The target is a VRR-NUC domain-containing protein from Thiolapillus sp.; the sequence may cover only one domain of it. The binder is a minibinder of 63 residues, built around two helices joined by a loop. No structure or binding result described here comes from an experiment: all of them are computed.

Target sequence: MRESTFEAKFGKMVKKLGGLSYKWVSPGNAGVPDRIVFFPPSTRIGETLVEGIWFVELKSTKGRLTPRQRHQHDRLRQRGARVLTLWPDTHQYVPVSLQFLKAVCLCKARMWLKVNTATTPRTKLLYADMCTSIEEVETDANN

Starting design: MTRAEELTDQIPDTFNEIIAIGEKMDAVPEDSPESKKLEKEFRKKQAIMLKDLRELLKIFKSQ

Structure prediction before any mutation:
């Protein structure tokens, strides 16, 4: 699927949930995410809260993050930004909302580990291992 | 409900269970029998979540 077609499907999903999806650029700062997405308070997909602000990079089916994009996404995450990367589902009966929900759940796991300072050393190790395992699964799926 | 929809509903629930186990682990002594039991439960739920995530991603690739 072409990136522009995926952007249209994604925008429809955001609008249906009452959100805003704005394309943005930062001149001189190549690799920032394509979009800033805003969902109202208490917005849910199923039982999962998806409210708030998300930085979203949309890729074509064969698209990959460039080194510049990886760098900029890491800089944003280090400052508490929720940064997602989504690839299109090439099958028309899997909704974009389900793809987004998966990405949200994984992002929340990574952010929760980063901000939880009350975690014991052993529990912190388990959460870090879980984040690594999730990243490996996502990486394998995109090969 | 499709299999992809079932997994998308289930994965957040399994994740919340894992976090709840982690919170219980923080409430007990790190070397205690209770902590070791909870860690075993944590890894069991983690394995389930990762298996479900792999299945979901395979559905996306094959369909």
């Amino acid at each position: 699927m072409r990136e522009s077609t995926f952007e249209a499907k994604f925008g429809k999903m955001v609008k249906k949930l009452g959100g805003l999806s704005y394309k943005w650029v930062s001149p001189g700062n190549a690799g920032v995410p394509d979009r800033i997405v805003f969902f109202p308070p208490s917005t849910r997909i199923g039982e999962t809260l998806v409210e708030g602000i998300w930085f979203v990079e949309l890729k074509s089916t064969k698209g990959r993050l460039t080194p510049r994009q990886r760098h900029q996404h890491d800089r944003l995450r280090q400052r508490g930004a929720r940064v997602l990367t989504l690839w299109p589902d090439t099958h028309q009966y899997v909704p974009v909302s389900l793809q987004f929900l998966k990405a949200v759940c994984l992002c929340k796991a990574r952010m929760w580990l980063k901000v939880n300072t009350a975690t014991t050393p052993r529990t912190k190790l388990l959460y870090a291992d879980m984040c690594t395992s999730i990243e490996e699964v996502e990486t394998d799926a995109n090969n | 409900m499709t299999r992809a929809e079932e997994l998308t509903d289930q994965i957040p629930d399994t994740f919340n269970e894992i976090i709840a186990i982690g919170e219980k682990m923080d409430a007990v002594p790190e070397d205690s029998p209770e902590s070791k039991k909870l860690e075993k439960e944590f890894r069991k739920k983690q394995a389930i979540m990762l298996k479900d995530l792999r299945e979901l991603l395979k559905i996306f690739k094959s369909q």

In the starting model, the binder lies against the helices in the second half of the target. Helix 2 supplies most of the contact: F42 meets the target's L126 and Y127, M49 and L50 reach M130, S133 and I134, and L53 and L57 continue along I134, V137 and A141. Helix 1 adds I19 against Y127 and M25 against L126, while D26 hydrogen-bonds to T120. Around the target's positively charged R122 sit two binder acids, E30 in the loop and E39 in helix 2. Each round below is compared with the best design so far, the parent, which at first is this design.

The first round combines M25L, Q46S, K51A and F60A, and the modelled interface improves. All four mutations carry forward. Near the end of helix 2, F60 has only light contact with the target's T90, H91 and Q99, whereas A60 rests on V96 and S97. L25 now lies against R122 instead of L126, S46 keeps its predecessor's contact with M130, and residue 51 touches nothing steadily before or after. A smaller residue 60 may let the end of the helix sit closer, but the four changes came together and none can be credited alone.

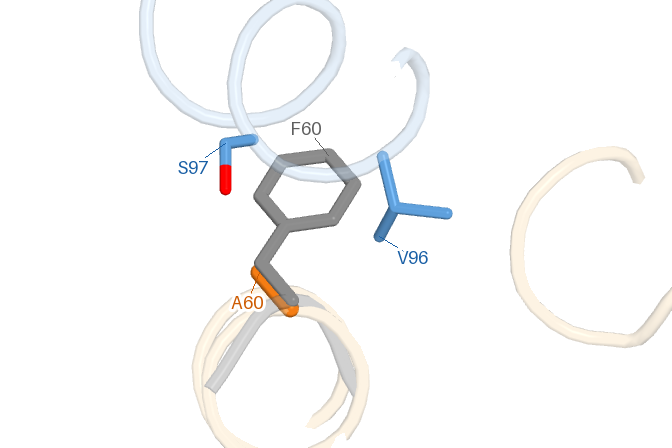
Close-up of F60A near the target's V96 and S97, with the old binder laid onto the new pose; the old side chain is gray, the new one orange and the target's residues blue. Only one of the repeated predictions is pictured each time, with dashes for its possible hydrogen bonds; the text counts only contacts that most of the models share.

In the next round, E39Q removes a negative charge from helix 2, and the modelled interaction stays about as strong. The parent is unchanged. E39 rests on the target's L126; Q39 does too, and also touches R122. Nearby, M49 gains M130 while F42 loses it. The charge seems dispensable here, probably because glutamine is nearly the same size and stays polar.

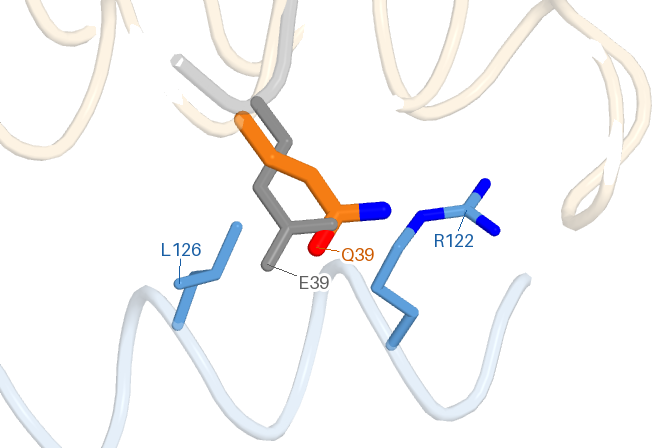
Close-up of E39Q near the target's R122 and L126.

A4Q, N16T, D31V and S35K come together in this round, and the modelled interface deteriorates badly, so the parent stays. In helix 1, A4 loses its place against V96 once it becomes glutamine, and T16 only grazes R110, to which N16 hydrogen-bonds. In the loop, D31's slight contact with R122 disappears. At the start of helix 2, K35 bonds to T120 rather than R122. D26 also loses its hydrogen bond to T123. Several polar contacts go at once, which plausibly weakens the fit, though no single mutation can be blamed.

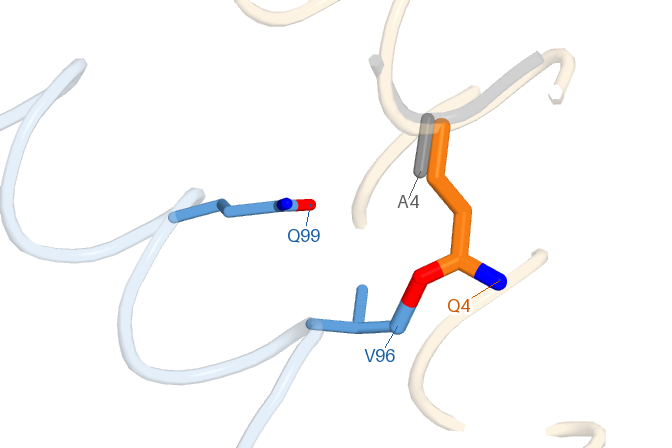
Close-up of A4Q near the target's V96 and Q99.

S46N is a single change in the middle of helix 2, and it makes the modelled interaction much weaker. The parent keeps S46, which sits against the target's M130. With N46 the model gives no arrangement reliable enough to read contacts from, so the size of the drop goes unexplained.

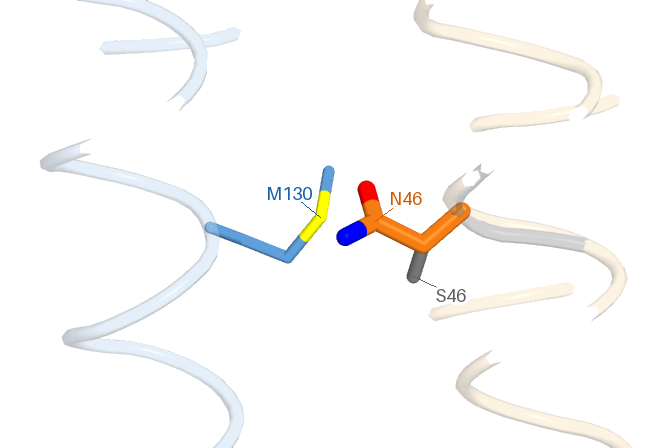
Close-up of S46N near the target's M130, with the variant laid onto the earlier design's pose.

With G22Y, E30Q, S46M and A60F made together, the predicted interface is far worse, and the parent stands. In the parent, G22 in helix 1 lightly touches T123 and Y127, E30 in the loop contacts R122, S46 meets M130, and A60 lies on V96 and S97. The variant has no dependable pose, so its new contacts are unknown. Three of the four mutations add bulk where the parent is compact, which may crowd the interface, but the round cannot separate them.

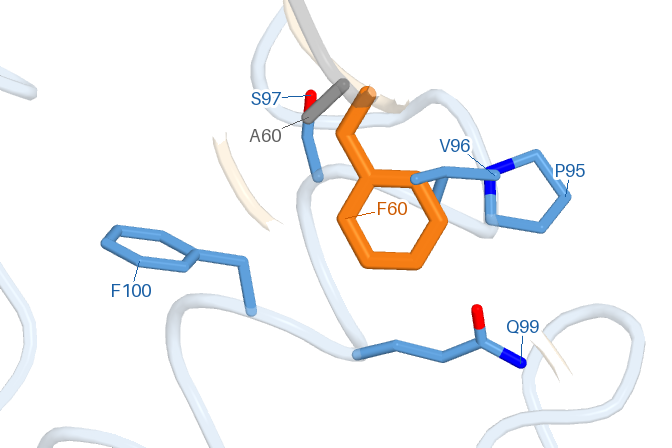
Close-up of A60F near the target's P95, V96, S97, Q99 and F100, with the variant laid onto the earlier design's pose.

This round joins E5D, D31E, L53P and I59L, and the modelled interaction becomes much weaker; nothing is kept. In helix 2, L53 rests on the target's A103, and P53 shifts to F100. I59 loses V96 on becoming leucine, and R54 gives up its salt bridge with D140. In helix 1, D5 moves away from the like-charged E47 and just brushes Q99, while E31 touches R122 as lightly as D31 did. Proline fits poorly inside a helix and may disturb this one, but three other changes accompany it.

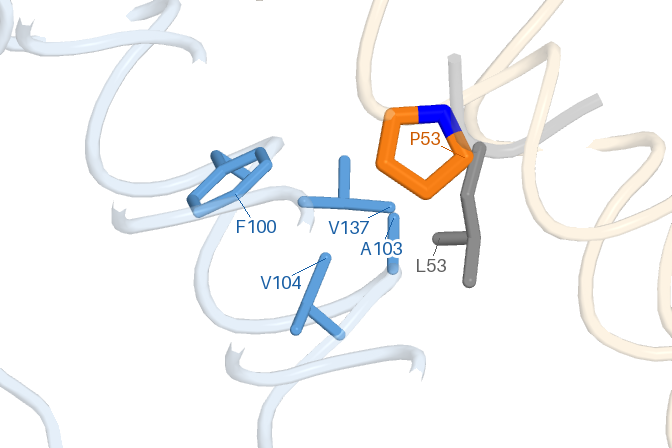
Close-up of L53P near the target's F100, A103, V104 and V137.

E5D, L25M, D31E and F42V arrive as a set, and the modelled interface holds level, neither improving nor deteriorating clearly. The parent remains. M25 touches both R122 and L126, where L25 meets only R122. E31 forms a salt bridge with R122, and D5 hydrogen-bonds to Q99 while still facing E47. Against these gains, V42 keeps only L126 of the three residues F42 covers, losing Y127 and M130, and S35 loses its bond to R122. Gains and losses may roughly cancel.

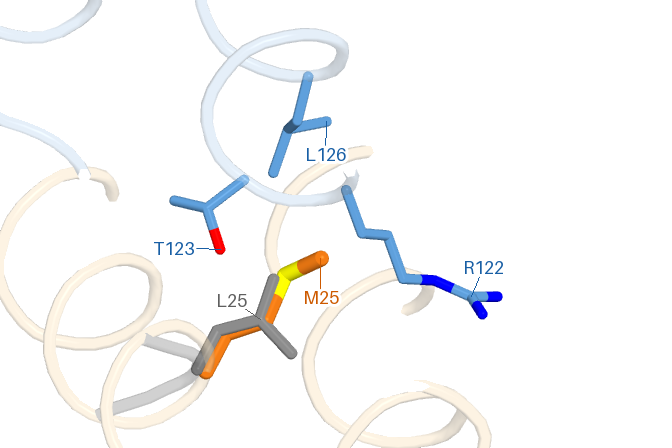
Close-up of L25M near the target's R122, T123 and L126.

G22I places a branched side chain on helix 1 where there was none, and the modelled interaction weakens greatly. The parent keeps G22. The new isoleucine does find partners, lying against T123, L126 and Y127, where glycine has only slight contact. But N16 loses its hydrogen bond to R110, and D26 loses contact with A118 and its bond to the backbone of T119. The likely reason is size: the added bulk gains local contact while costing polar contacts elsewhere on helix 1.

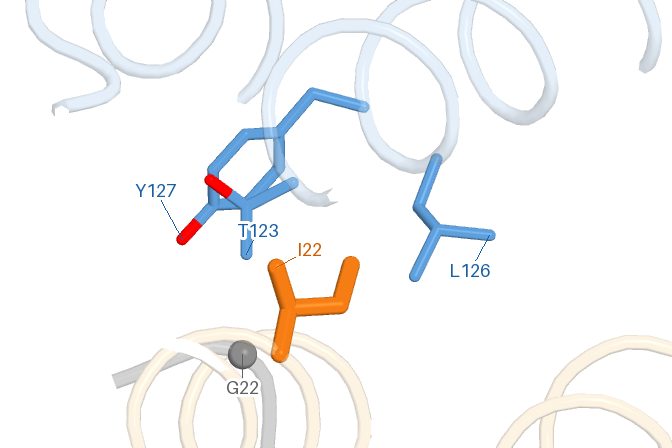
Close-up of G22I near the target's T123, L126 and Y127.

S46Q lengthens the side chain in mid-helix 2, and the predicted interface deteriorates sharply, leaving the parent in place. Q46 still meets M130 and adds a hydrogen bond to S133. Elsewhere, M49 gains M130, F42 loses it, and D26 no longer touches A118. These modest exchanges do not account for so large a drop.

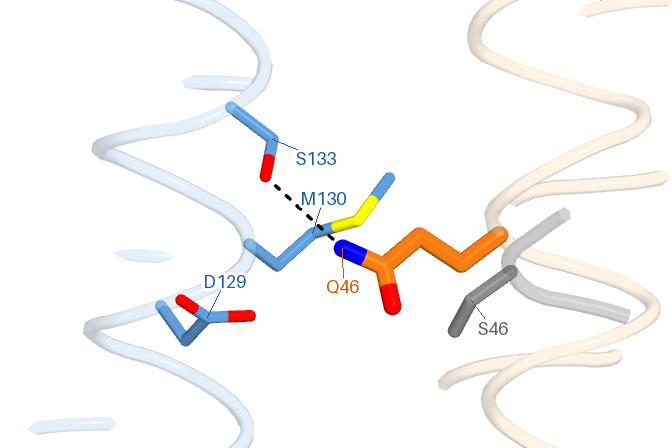
Close-up of S46Q near the target's D129, M130 and S133.

A4K, G22V, S46R and L56K are made together, and the modelled interaction is far weaker. The parent is retained. There, A4 rests on V96, L56 on F100 and S46 on M130, while G22 skims T123 and Y127. No trustworthy pose emerges for the variant. Three of the mutations bring positive charge to spots that mostly face apolar side chains, a plausible handicap, but their effects cannot be told apart.

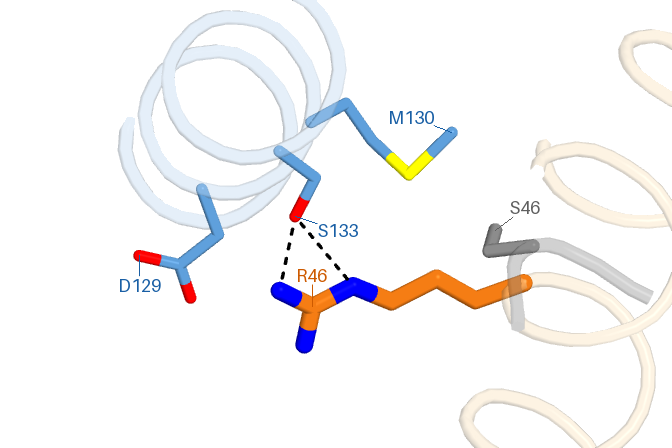
Close-up of S46R near the target's D129, M130 and S133.

L53R is a lone change in helix 2, and with it the modelled interface becomes far worse. L53 stays in the parent, where it sits against A103. R53 instead forms a salt bridge with the target's E138 but lies close to K102, a like charge, and the whole pose shifts. Helix 1 pays for this: A4 loses V96, F15 loses C107 and N16 loses its bond to R110. A long, charged side chain probably cannot settle in the apolar spot leucine occupies.

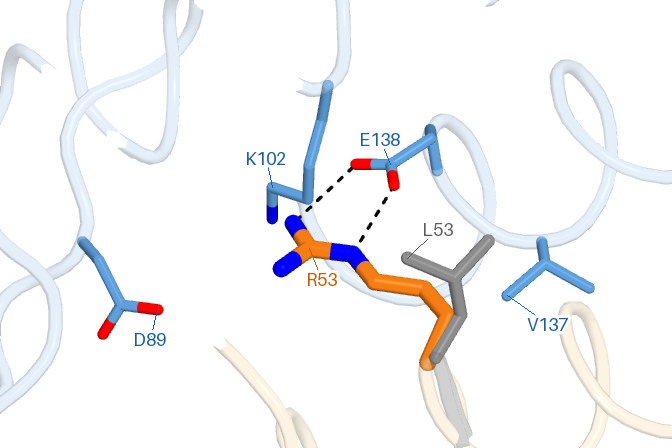
Close-up of L53R near the target's D89, K102, V137 and E138, with the old binder laid onto the new pose.

F15L trades an aromatic ring in helix 1 for a smaller, flexible side chain, and the modelled interaction gets stronger. L15 becomes part of the parent. F15 lies on C107, R110 and M111; L15 keeps C107 and R110 and swaps M111 for L106. Its neighbours gain too: I11 reaches A103, P12 reaches L106 and I19 reaches R110. The smaller residue probably lets this stretch of helix 1 sit more snugly while staying apolar.

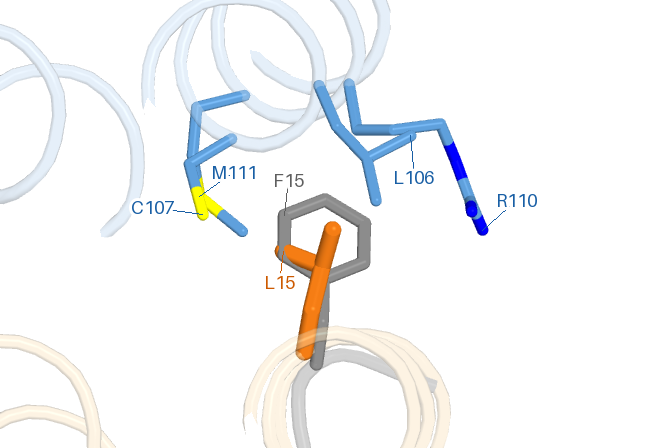
Close-up of F15L near the target's L106, C107, R110 and M111.

R43V removes a positive charge from helix 2, and the modelled interface is about as good as before. The parent keeps R43. Both side chains give L126 no more than a light touch, so the exchange has little to act on. A60 gains S97 and L53 loses C107, small shifts that fit the level outcome.

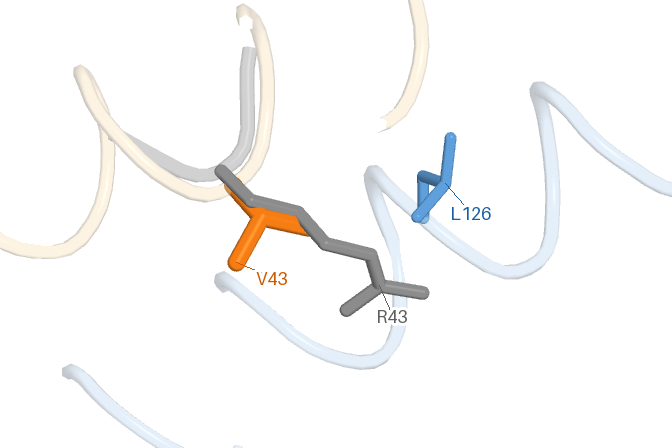
Close-up of R43V near the target's L126.

L25D puts an acid near the end of helix 1, yet the modelled interaction is essentially unchanged, and the parent stays. L25 rests on R122 and bonds to it through its own backbone. D25 gives up both contacts and hydrogen-bonds to T123. Around it, E30 gains T120 and a bond to the backbone of R122, while D26 loses T119 and its bond to T123. Polar gains seem to offset the losses.

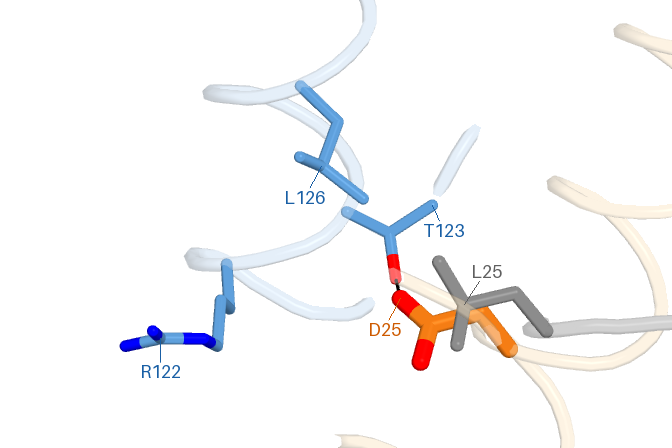
Close-up of L25D near the target's R122, T123 and L126.

P12M replaces a proline in helix 1 with a long, flexible apolar residue, and the modelled interface improves. M12 joins the parent. Both residues lie against the target's L106, so the gain shows up mainly next door: E5 forms a salt bridge with R44, T8 hydrogen-bonds to Q99, and A4 moves from V96 to Q99. I11 loses A103 and L15 loses L106 in exchange. Methionine suits a helix better than proline does, which may help this end of the binder settle.

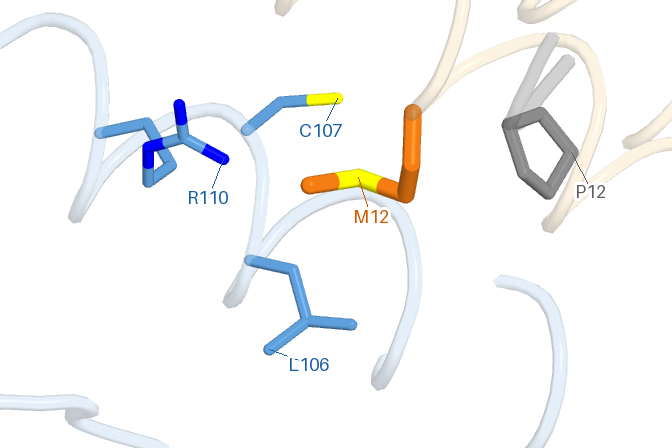
Close-up of P12M near the target's L106, C107 and R110.

R43K keeps the positive charge on helix 2 and changes only the group that carries it; the modelled interaction comes out level. R43 remains in the parent. It lightly touches L126 and D129, and K43 touches only L126. With so little contact to lose, a neutral outcome is unsurprising.

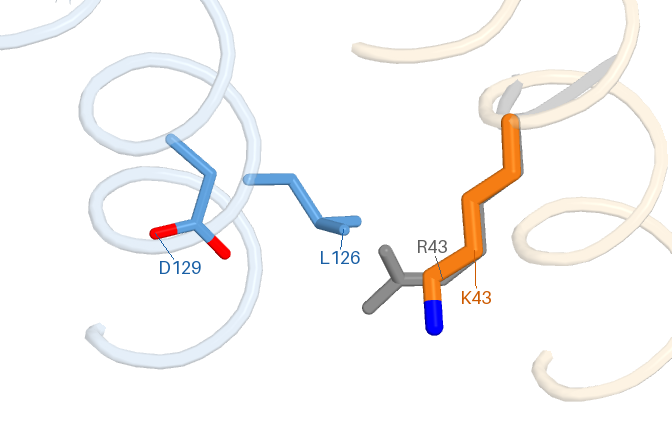
Close-up of R43K near the target's L126 and D129.

R54Y swaps a charged residue for an aromatic one toward the end of helix 2, with no clear change in the modelled interface. The parent keeps R54, which lies on V137 and forms a salt bridge with D140. Y54 also covers V137 and replaces the salt bridge with a hydrogen bond to D140. L53 loses F100 and V137, while M49 gains C107. Tyrosine can supply both apolar surface and a polar group, which probably explains the even trade.

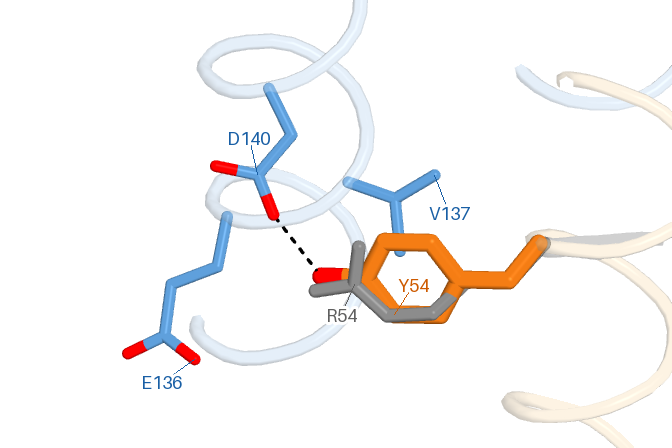
Close-up of R54Y near the target's E136, V137 and D140.

S46Q returns, now on a parent that carries L15 and M12, and this time the modelled interaction is about the same as the parent's. S46 is kept. Q46 touches M130 and hydrogen-bonds to D129 and S133. I18 gains M130 and Q63 gains V96, but I19 loses R110, D26 loses A118 and L50 loses M130. The earlier large drop does not recur, so the cost of glutamine seems to depend on the rest of the binder; the contacts do not show how.

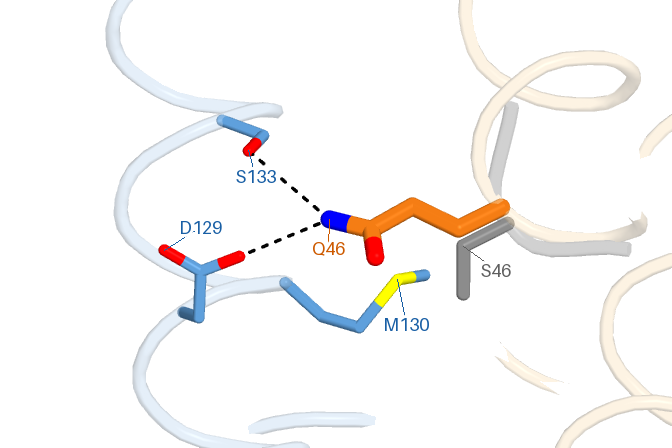
Close-up of S46Q near the target's D129, M130 and S133.

The overall best is therefore the parent that emerged from P12M. It carries P12M, F15L, M25L, Q46S, K51A and F60A, and its modelled interaction is far stronger than the starting design's.

Best design: MTRAEELTDQIMDTLNEIIAIGEKLDAVPEDSPESKKLEKEFRKKSAIMLADLRELLKIAKSQ

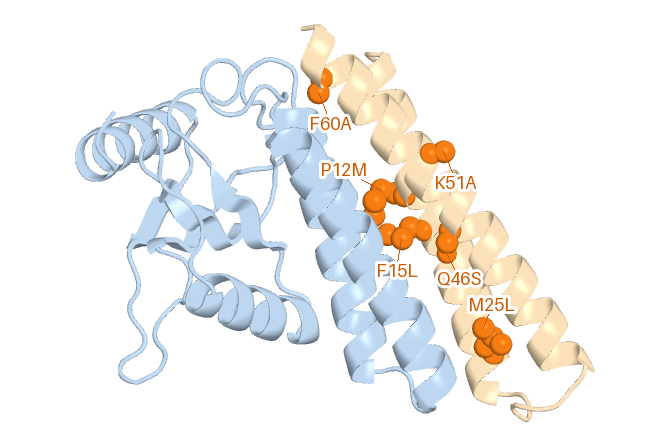
The whole final complex, with the target in pale blue, the binder in pale orange and the side chains that differ from the start shown as orange spheres.

What the predictions favor is a binder whose two helices both engage the target. On helix 2, F42, M49, L50, L53 and L57 form an apolar stripe over the target's L126, M130, I134, V137 and A141. Position 53 needs an apolar side chain that suits a helix: arginine alone is very costly, and proline appears in a set that fails. On helix 1, flexible apolar residues do best at 12 and 15, against L106, C107, R110 and M111. Beside them, E5 pairs with R44, N16 bonds to R110, and E23 pairs with K114.

Where the helices meet the loop, D26 bonds to the threonines at 119, 120 and 123, and S35 bonds to R122. These contacts look worth keeping, though neither residue was tested alone. Position 22 should stay glycine: isoleucine is harmful by itself, and tyrosine and valine occur only in failing sets. Small residues also look sensible at 4 and 60, near V96, S97 and Q99, but that evidence comes only from combined changes. Serine is the safest choice at 46, since asparagine is costly and glutamine ranges from costly to neutral with the background. Positions 25, 39, 43 and 54 tolerate the substitutions tried there, so they offer room for other needs but little predicted gain. The main things to avoid are bulk at 22 and charge at 53, even when the new side chain finds partners of its own.